Replacing residues in a nanobody against a fungal TPR-like protein

An arginine on a loop stands at one edge of a leucine-rich helical patch on our target, a TPR-like protein from Pleosporomycetidae. The binder is a nanobody, numbered sequentially along its chain rather than by an antibody scheme. All structures and binding outcomes here are predictions from a model, and none is measured in an assay.

Target sequence: MYQRALQGKEKAGVPEHSILKELNNLGILYKNLGRLNEAEKMYQRALQGYEKAWGPEHTSTLNTVNNLGLLYADLGRHNEAEKMYHRALNGFEKRLGYEHERCRRLRRVLAALERSL

Starting nanobody: EVQLQASGGGLVQPGGSLRLSCAASGITSSILAISWYRQAPGKQREVVATIIRSGYTFYQDSVEGRFTISRDMAKNTVYLQMNSLKPEDTAVYFCNAIARTGRGGSYWGQGTQVTVSS

That arginine is the target's R35, and at the start it hydrogen bonds with the binder's Y37 and S106. The binder's A33, I52 and I98 cover the patch, which includes target L23, L26, L29, Y30 and L33, while binder R53 and S54 hydrogen bond with target E22. Each variant carries replacements in the binder and is compared with the baseline, the best design up to that point.

L32F, in CDR1, is probably a neutral change for predicted binding. The leucine only grazes target E22, L26 and L29, whereas the larger phenylalanine settles against L29. Meanwhile binder I52 loses contact with target L23, so one hydrophobic contact may simply offset another. The baseline stays.

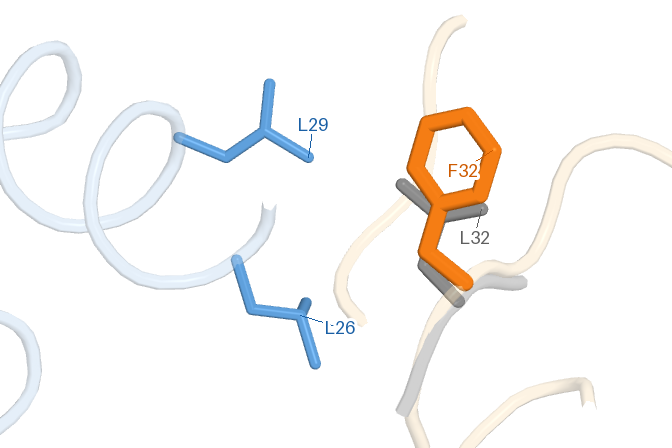
L32F beside target L26 and L29, with the old side chain gray, the new one orange and target residues blue. These views use one predicted model apiece and draw its polar contacts as dashes; the text follows the consensus of the predictions, so the two can differ.

Variant A33G, also in CDR1, behaves in the model as a binder equivalent to the baseline and is not kept. Removing the methyl group ends the contact with target L26, and binder I98 lets go of target L33. These contacts appear dispensable here.

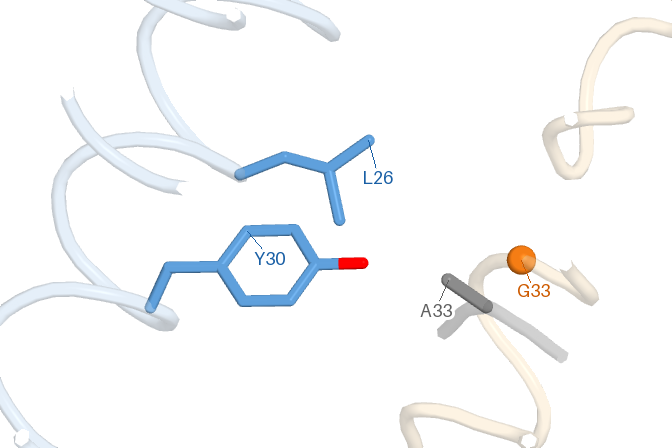
A33G with target L26 and Y30.

The variant with G55A in CDR2 and R100Q in CDR3 looks like a better binder than the baseline in the prediction. The glycine brushes target Y2 and L6, but neither the alanine nor either residue at position 100 holds a lasting contact, and binder I52 loses target L23. The contacts do not explain the gain, and this comparison cannot divide the credit. Both replacements enter the baseline.

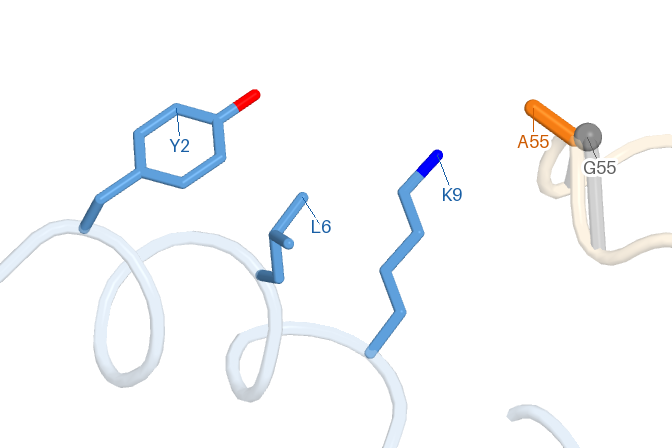
G55A with target Y2, L6 and K9.

With L32N, the predicted grip on the target is tighter than before. In the current baseline the leucine rests on target L26, while the asparagine lies against L29. Phenylalanine reaches L29 too, without benefit, so that contact alone is an unlikely explanation. A smaller, polar residue may suit this part of CDR1 better. L32N is carried forward.

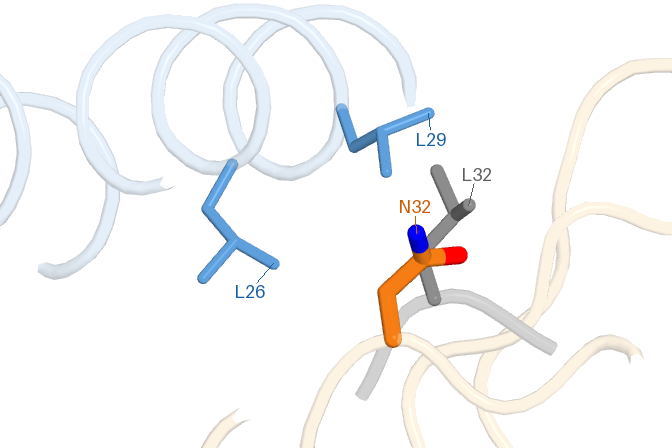
L32N with target L26 and L29.

If we introduce I98M in CDR3, the model predicts much looser binding. Methionine meets the same target residues as isoleucine, L29, Y30 and L33, but a baseline hydrogen bond between binder N96 and target R35 disappears. The branched, less flexible isoleucine may fit the patch in a way that also positions its neighbors, so equal contacts need not mean equal fit. We keep isoleucine.

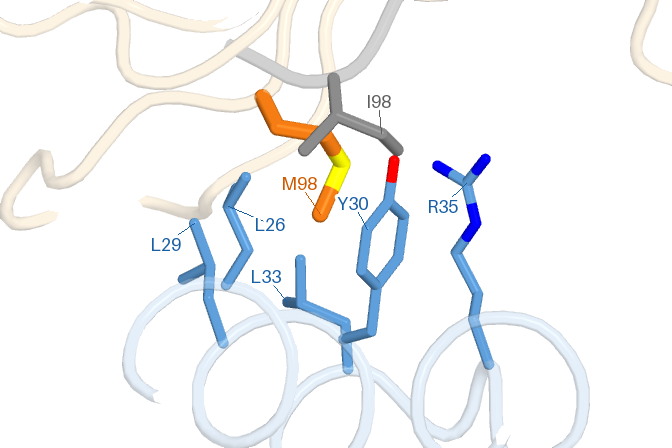
I98M with target L26, L29, Y30, L33 and R35.

S54A in CDR2, together with G104A in CDR3, seems to diminish predicted affinity. Alanine has no hydroxyl, and the hydrogen bonds from binder S54 and R53 to target E22 vanish as the binder moves. A104 reaches target L29 and L33, where glycine only skims L33, and binder N32, I52 and I98 gain contacts with target leucines. The extra packing apparently cannot pay for the lost polar bonds, though neither replacement is isolated. Both are dropped.

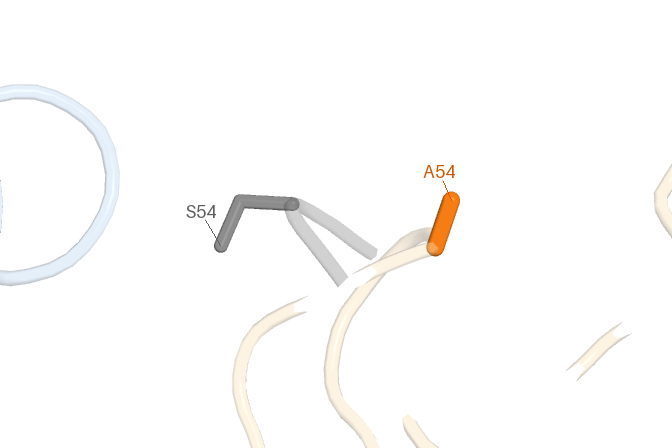
S54A, with the old binder laid onto the new pose and no target residue close enough to draw.

S35R in CDR1 with Y56K in CDR2 is probably a far worse binder, by prediction, and is set aside. The model cannot place this variant with confidence. In the baseline, binder S35 lies just within reach of target Y30, and binder Y56 covers target P15 and I19. A long arginine could crowd the first spot and lysine could poorly replace the ring at the second, and either might be enough.

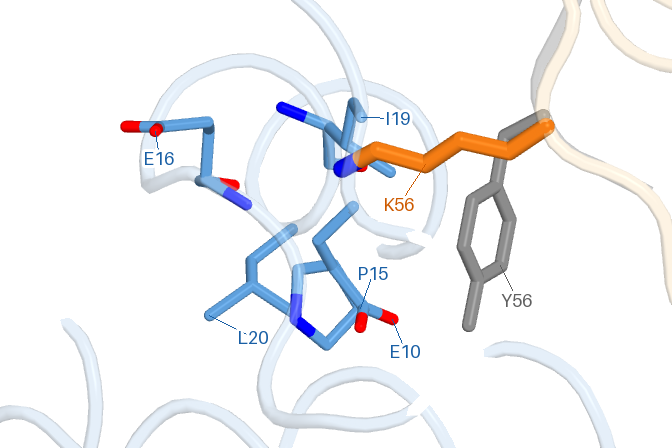
Y56K laid onto the earlier design's pose, with target E10, P15, E16, I19 and L20.

The CDR3 variant with G104S and S106R behaves in the model as a severely compromised binder, with no reliable placement. Previously G104 skims target L33 and S106 hydrogen bonds with target R35. Putting an arginine opposite an arginine plausibly trades that bond for repulsion, although G104S may contribute. Neither is retained.

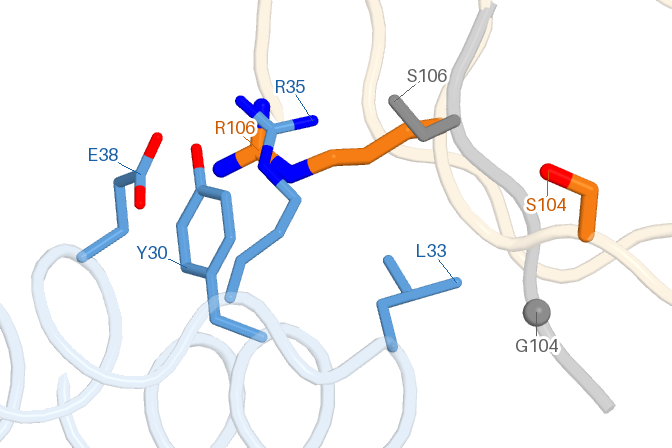
S106R and G104S laid onto the earlier design's pose, with target Y30, L33, R35 and E38.

The N96D variant, again in CDR3, looks like a far worse binder than the baseline in the prediction. The asparagine's hydrogen bond to target R35 becomes a salt bridge, which sounds favorable, so the contacts do not account for the result. Perhaps shedding water from the carboxylate costs more than the bridge returns, or the charge sits too near target E38. Asparagine stays.

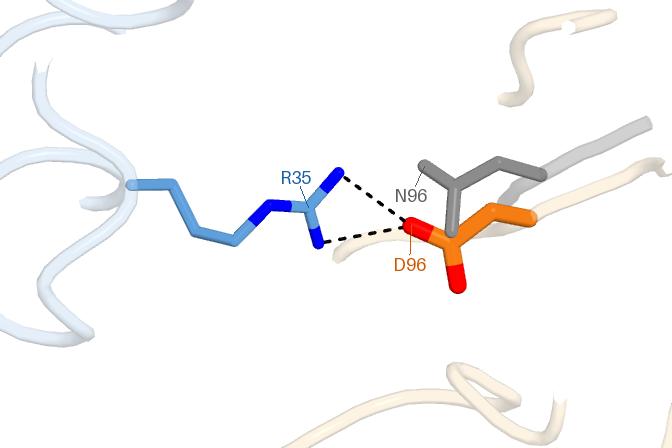
N96D with target R35.

With S54F and Y56V in CDR2, the expected grip is much looser than before. The binder slides, with F54 lying against target V14, I19 and E22, and V56 meeting target R4 in place of P15 and I19. Binder N32 gains a hydrogen bond to target E22, but those from binder S54 and R53 are gone. New contacts elsewhere evidently do not make up for the original CDR2 arrangement, and the pair is discarded.

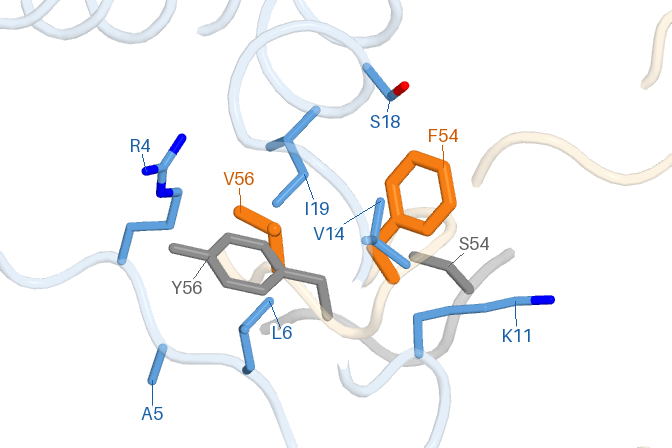
S54F and Y56V with target R4, A5, L6, K11, V14, S18 and I19.

If we introduce A33N, we see far looser predicted binding, and the model finds no convincing way to dock the variant. Alanine sits against target L26. Since glycine is tolerated and asparagine is not, this position likely has little room, particularly for a polar amide facing a leucine. Alanine remains.

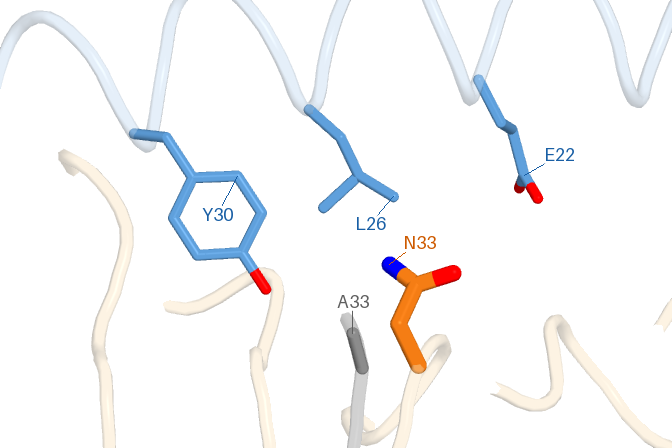
A33N laid onto the earlier design's pose, with target E22, L26 and Y30.

I52R with Y56S, both in CDR2, seems to diminish predicted affinity sharply. The baseline contacts, I52 with target E22 and L26 and Y56 with target P15 and I19, give way to a different binding mode. R52 forms a salt bridge with target E82, hydrogen bonds with N79 and touches L117, whose backbone bonds to binder S56. These look more like signs of a displaced binder than of a useful new site, and neither replacement is kept.

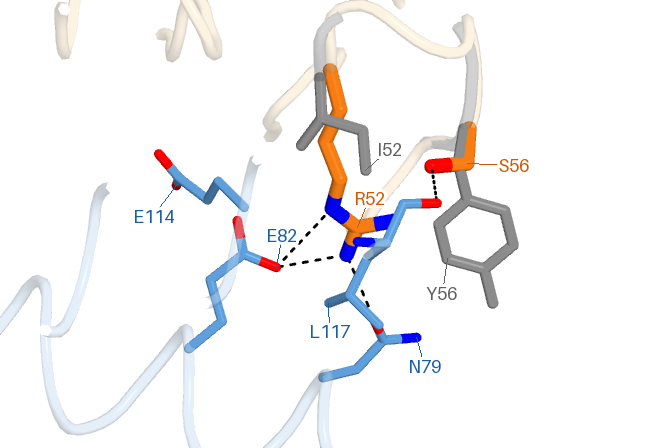
I52R and Y56S, with the old binder laid onto the new pose, near target N79, E82, E114 and L117.

F58L, in CDR2, is probably neutral for predicted binding. Leucine keeps the contacts with target M42 and R45 but misses L23, which binder Y56 now reaches. A hydrophobic side chain seems sufficient here even without a ring. The baseline retains phenylalanine.

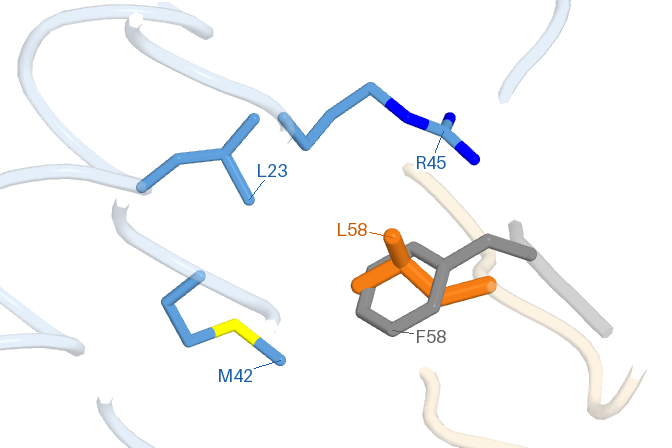
F58L with target L23, M42 and R45.

The variant pairing S54N in CDR2 with R103I in CDR3 behaves in the model as a badly compromised binder, and its position is uncertain. R103 has no persistent target contact in the baseline, whereas S54 bonds to target E22. Suspicion falls on the longer asparagine upsetting that geometry, but an effect of R103I on its loop cannot be excluded. Both are left behind.

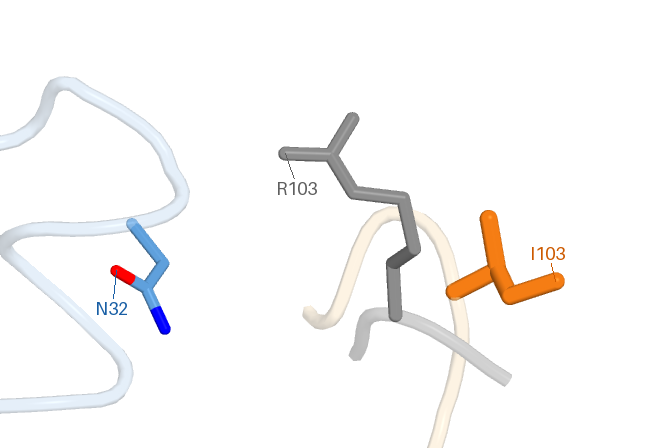
R103I laid onto the earlier design's pose, with the target's N32.

The I98W variant looks, in the prediction, like a much worse binder than the baseline. The nanobody relocates, and tryptophan meets target H86, L89, R107, L110 and A111 instead of L29, Y30 and L33. The indole is presumably too bulky for the original spot. Together with methionine, it suggests that position 98 needs a particular shape as well as hydrophobicity, so isoleucine stays.

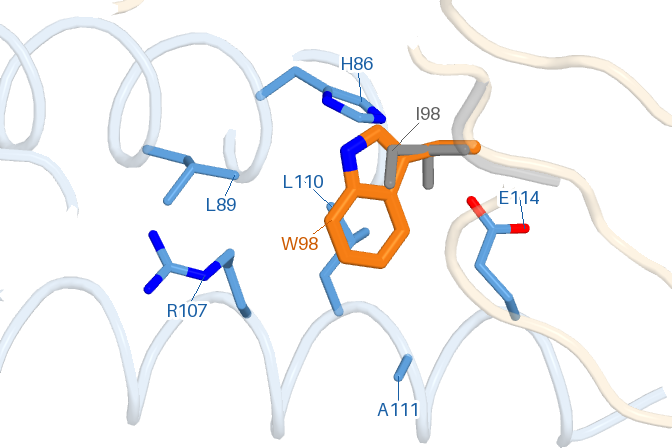
I98W, with the old binder laid onto the new pose, near target H86, L89, R107, L110, A111 and E114.

With A55G, which restores the starting residue, the modelled grip is tighter than before. Neither residue holds a lasting target contact, so the interface offers no explanation, though glycine may ease the CDR2 turn. The result suggests that the earlier gain from G55A with R100Q came from R100Q, even if the background now differs at position 32. Glycine rejoins the baseline.

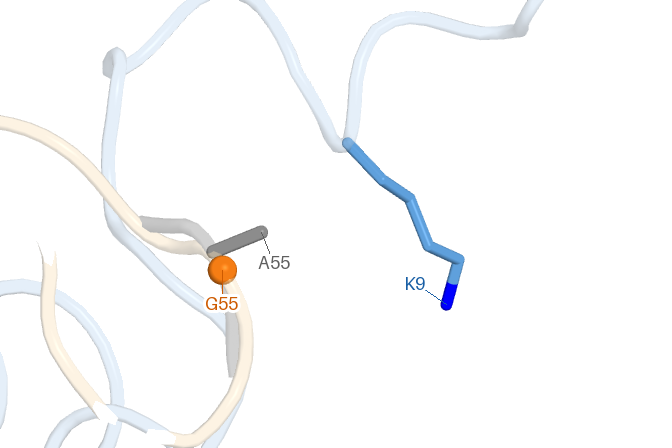
A55G with target K9.

If we introduce Y56R and G104R, we can expect looser binding. R56 only brushes target I19 and no longer covers P15, while R104 gives up the glycine's slight contact with target L33. The binder moves, pulling its A33 off target L26 and its F58 off target M42. Charged side chains seem ill suited to these nonpolar surfaces, though their separate effects are unknown. The pair is not kept.

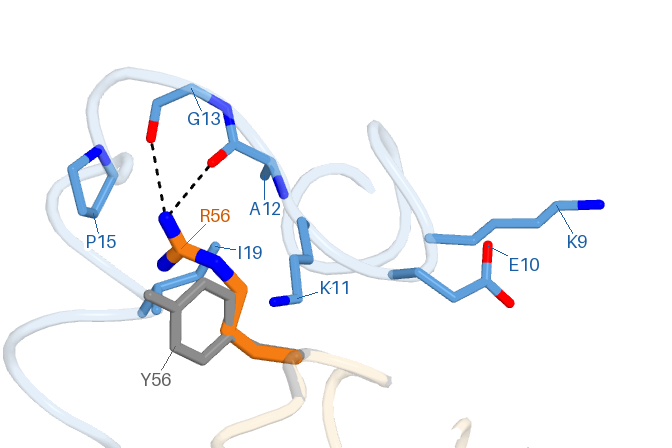
Y56R, with the old binder laid onto the new pose, near target K9, E10, K11, A12, G13, P15 and I19.

G104P seems to leave predicted affinity intact. Proline lies against target L29 and L33, where glycine hardly reaches L33, and binder I98 gains target L26. Added packing at this edge brings no clear benefit, and glycine stays. Its harmlessness also hints that S54A is the costly partner in the earlier pairing with G104A.

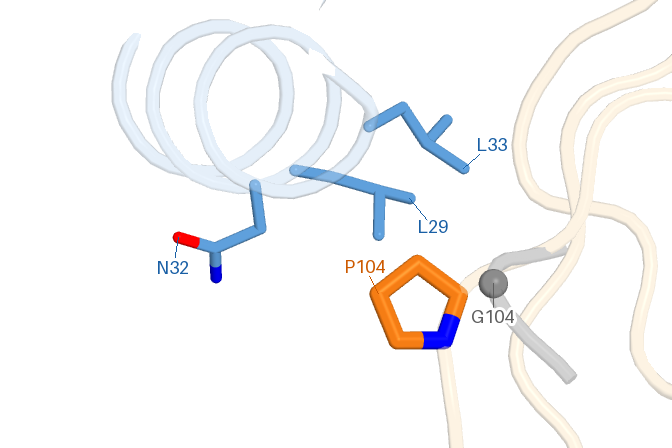
G104P with target L29, N32 and L33.

I34T in CDR1 combined with G104P is probably another neutral change in predicted binding. Neither isoleucine nor threonine at position 34 engages the target. Proline again meets target L29 and L33, and binder S106 now touches L33 too. The outcome matches proline alone, so I34T appears to matter little, and the baseline stands.

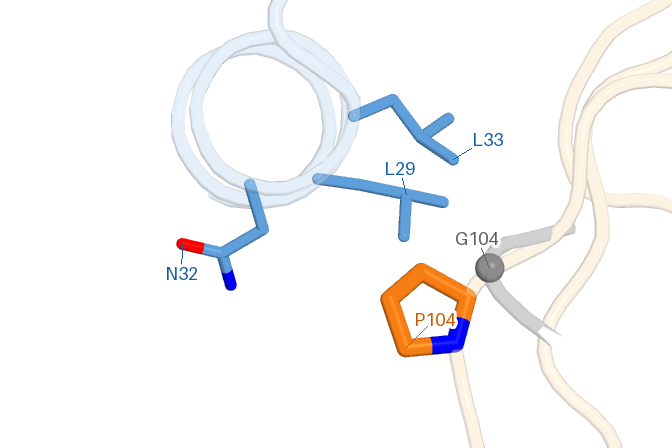
G104P, with the old binder laid onto the new pose, near target L29, N32 and L33.

The best design overall differs from the start only by L32N and R100Q. It is predicted to bind far better than the starting nanobody, with a confidently modelled interface.

Final nanobody: EVQLQASGGGLVQPGGSLRLSCAASGITSSINAISWYRQAPGKQREVVATIIRSGYTFYQDSVEGRFTISRDMAKNTVYLQMNSLKPEDTAVYFCNAIAQTGRGGSYWGQGTQVTVSS

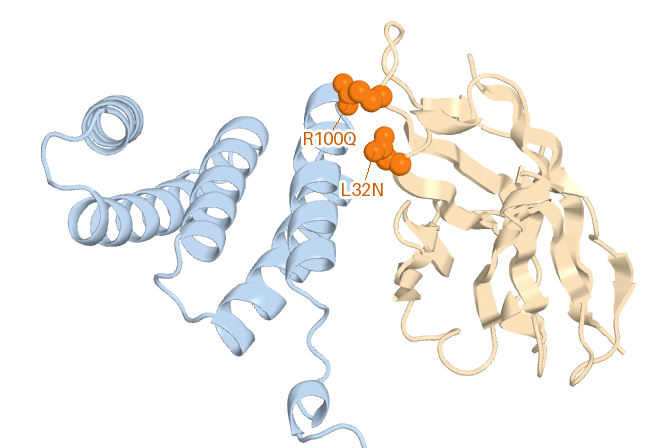
The final complex, with the target pale blue, the binder pale orange and side chains that differ from the start as orange spheres.

For this target, the predictions favor a closely fitted hydrophobic center. That means binder I98 against target L29, Y30 and L33, a very small residue at binder position 33 facing target L26, and binder I52 against target E22 and L26. Beside these, binder Y56 covers target P15 and I19, and phenylalanine or leucine at binder position 58 meets target M42 and R45. The model also prefers binder N32 and G55 and, by inference, Q100.

At the edges, the predictions favor neutral hydrogen-bonding side chains, with binder S54 at target E22 and binder Y37, N96 and S106 around target R35. They argue against methionine or tryptophan at 98, asparagine at 33 and aspartate at 96. Replacing S54, Y56, I52 or S106, or putting arginine at binder position 35, also looks risky, although that evidence comes only from paired replacements. Extra contacts, even a salt bridge, are no guarantee of better predicted binding.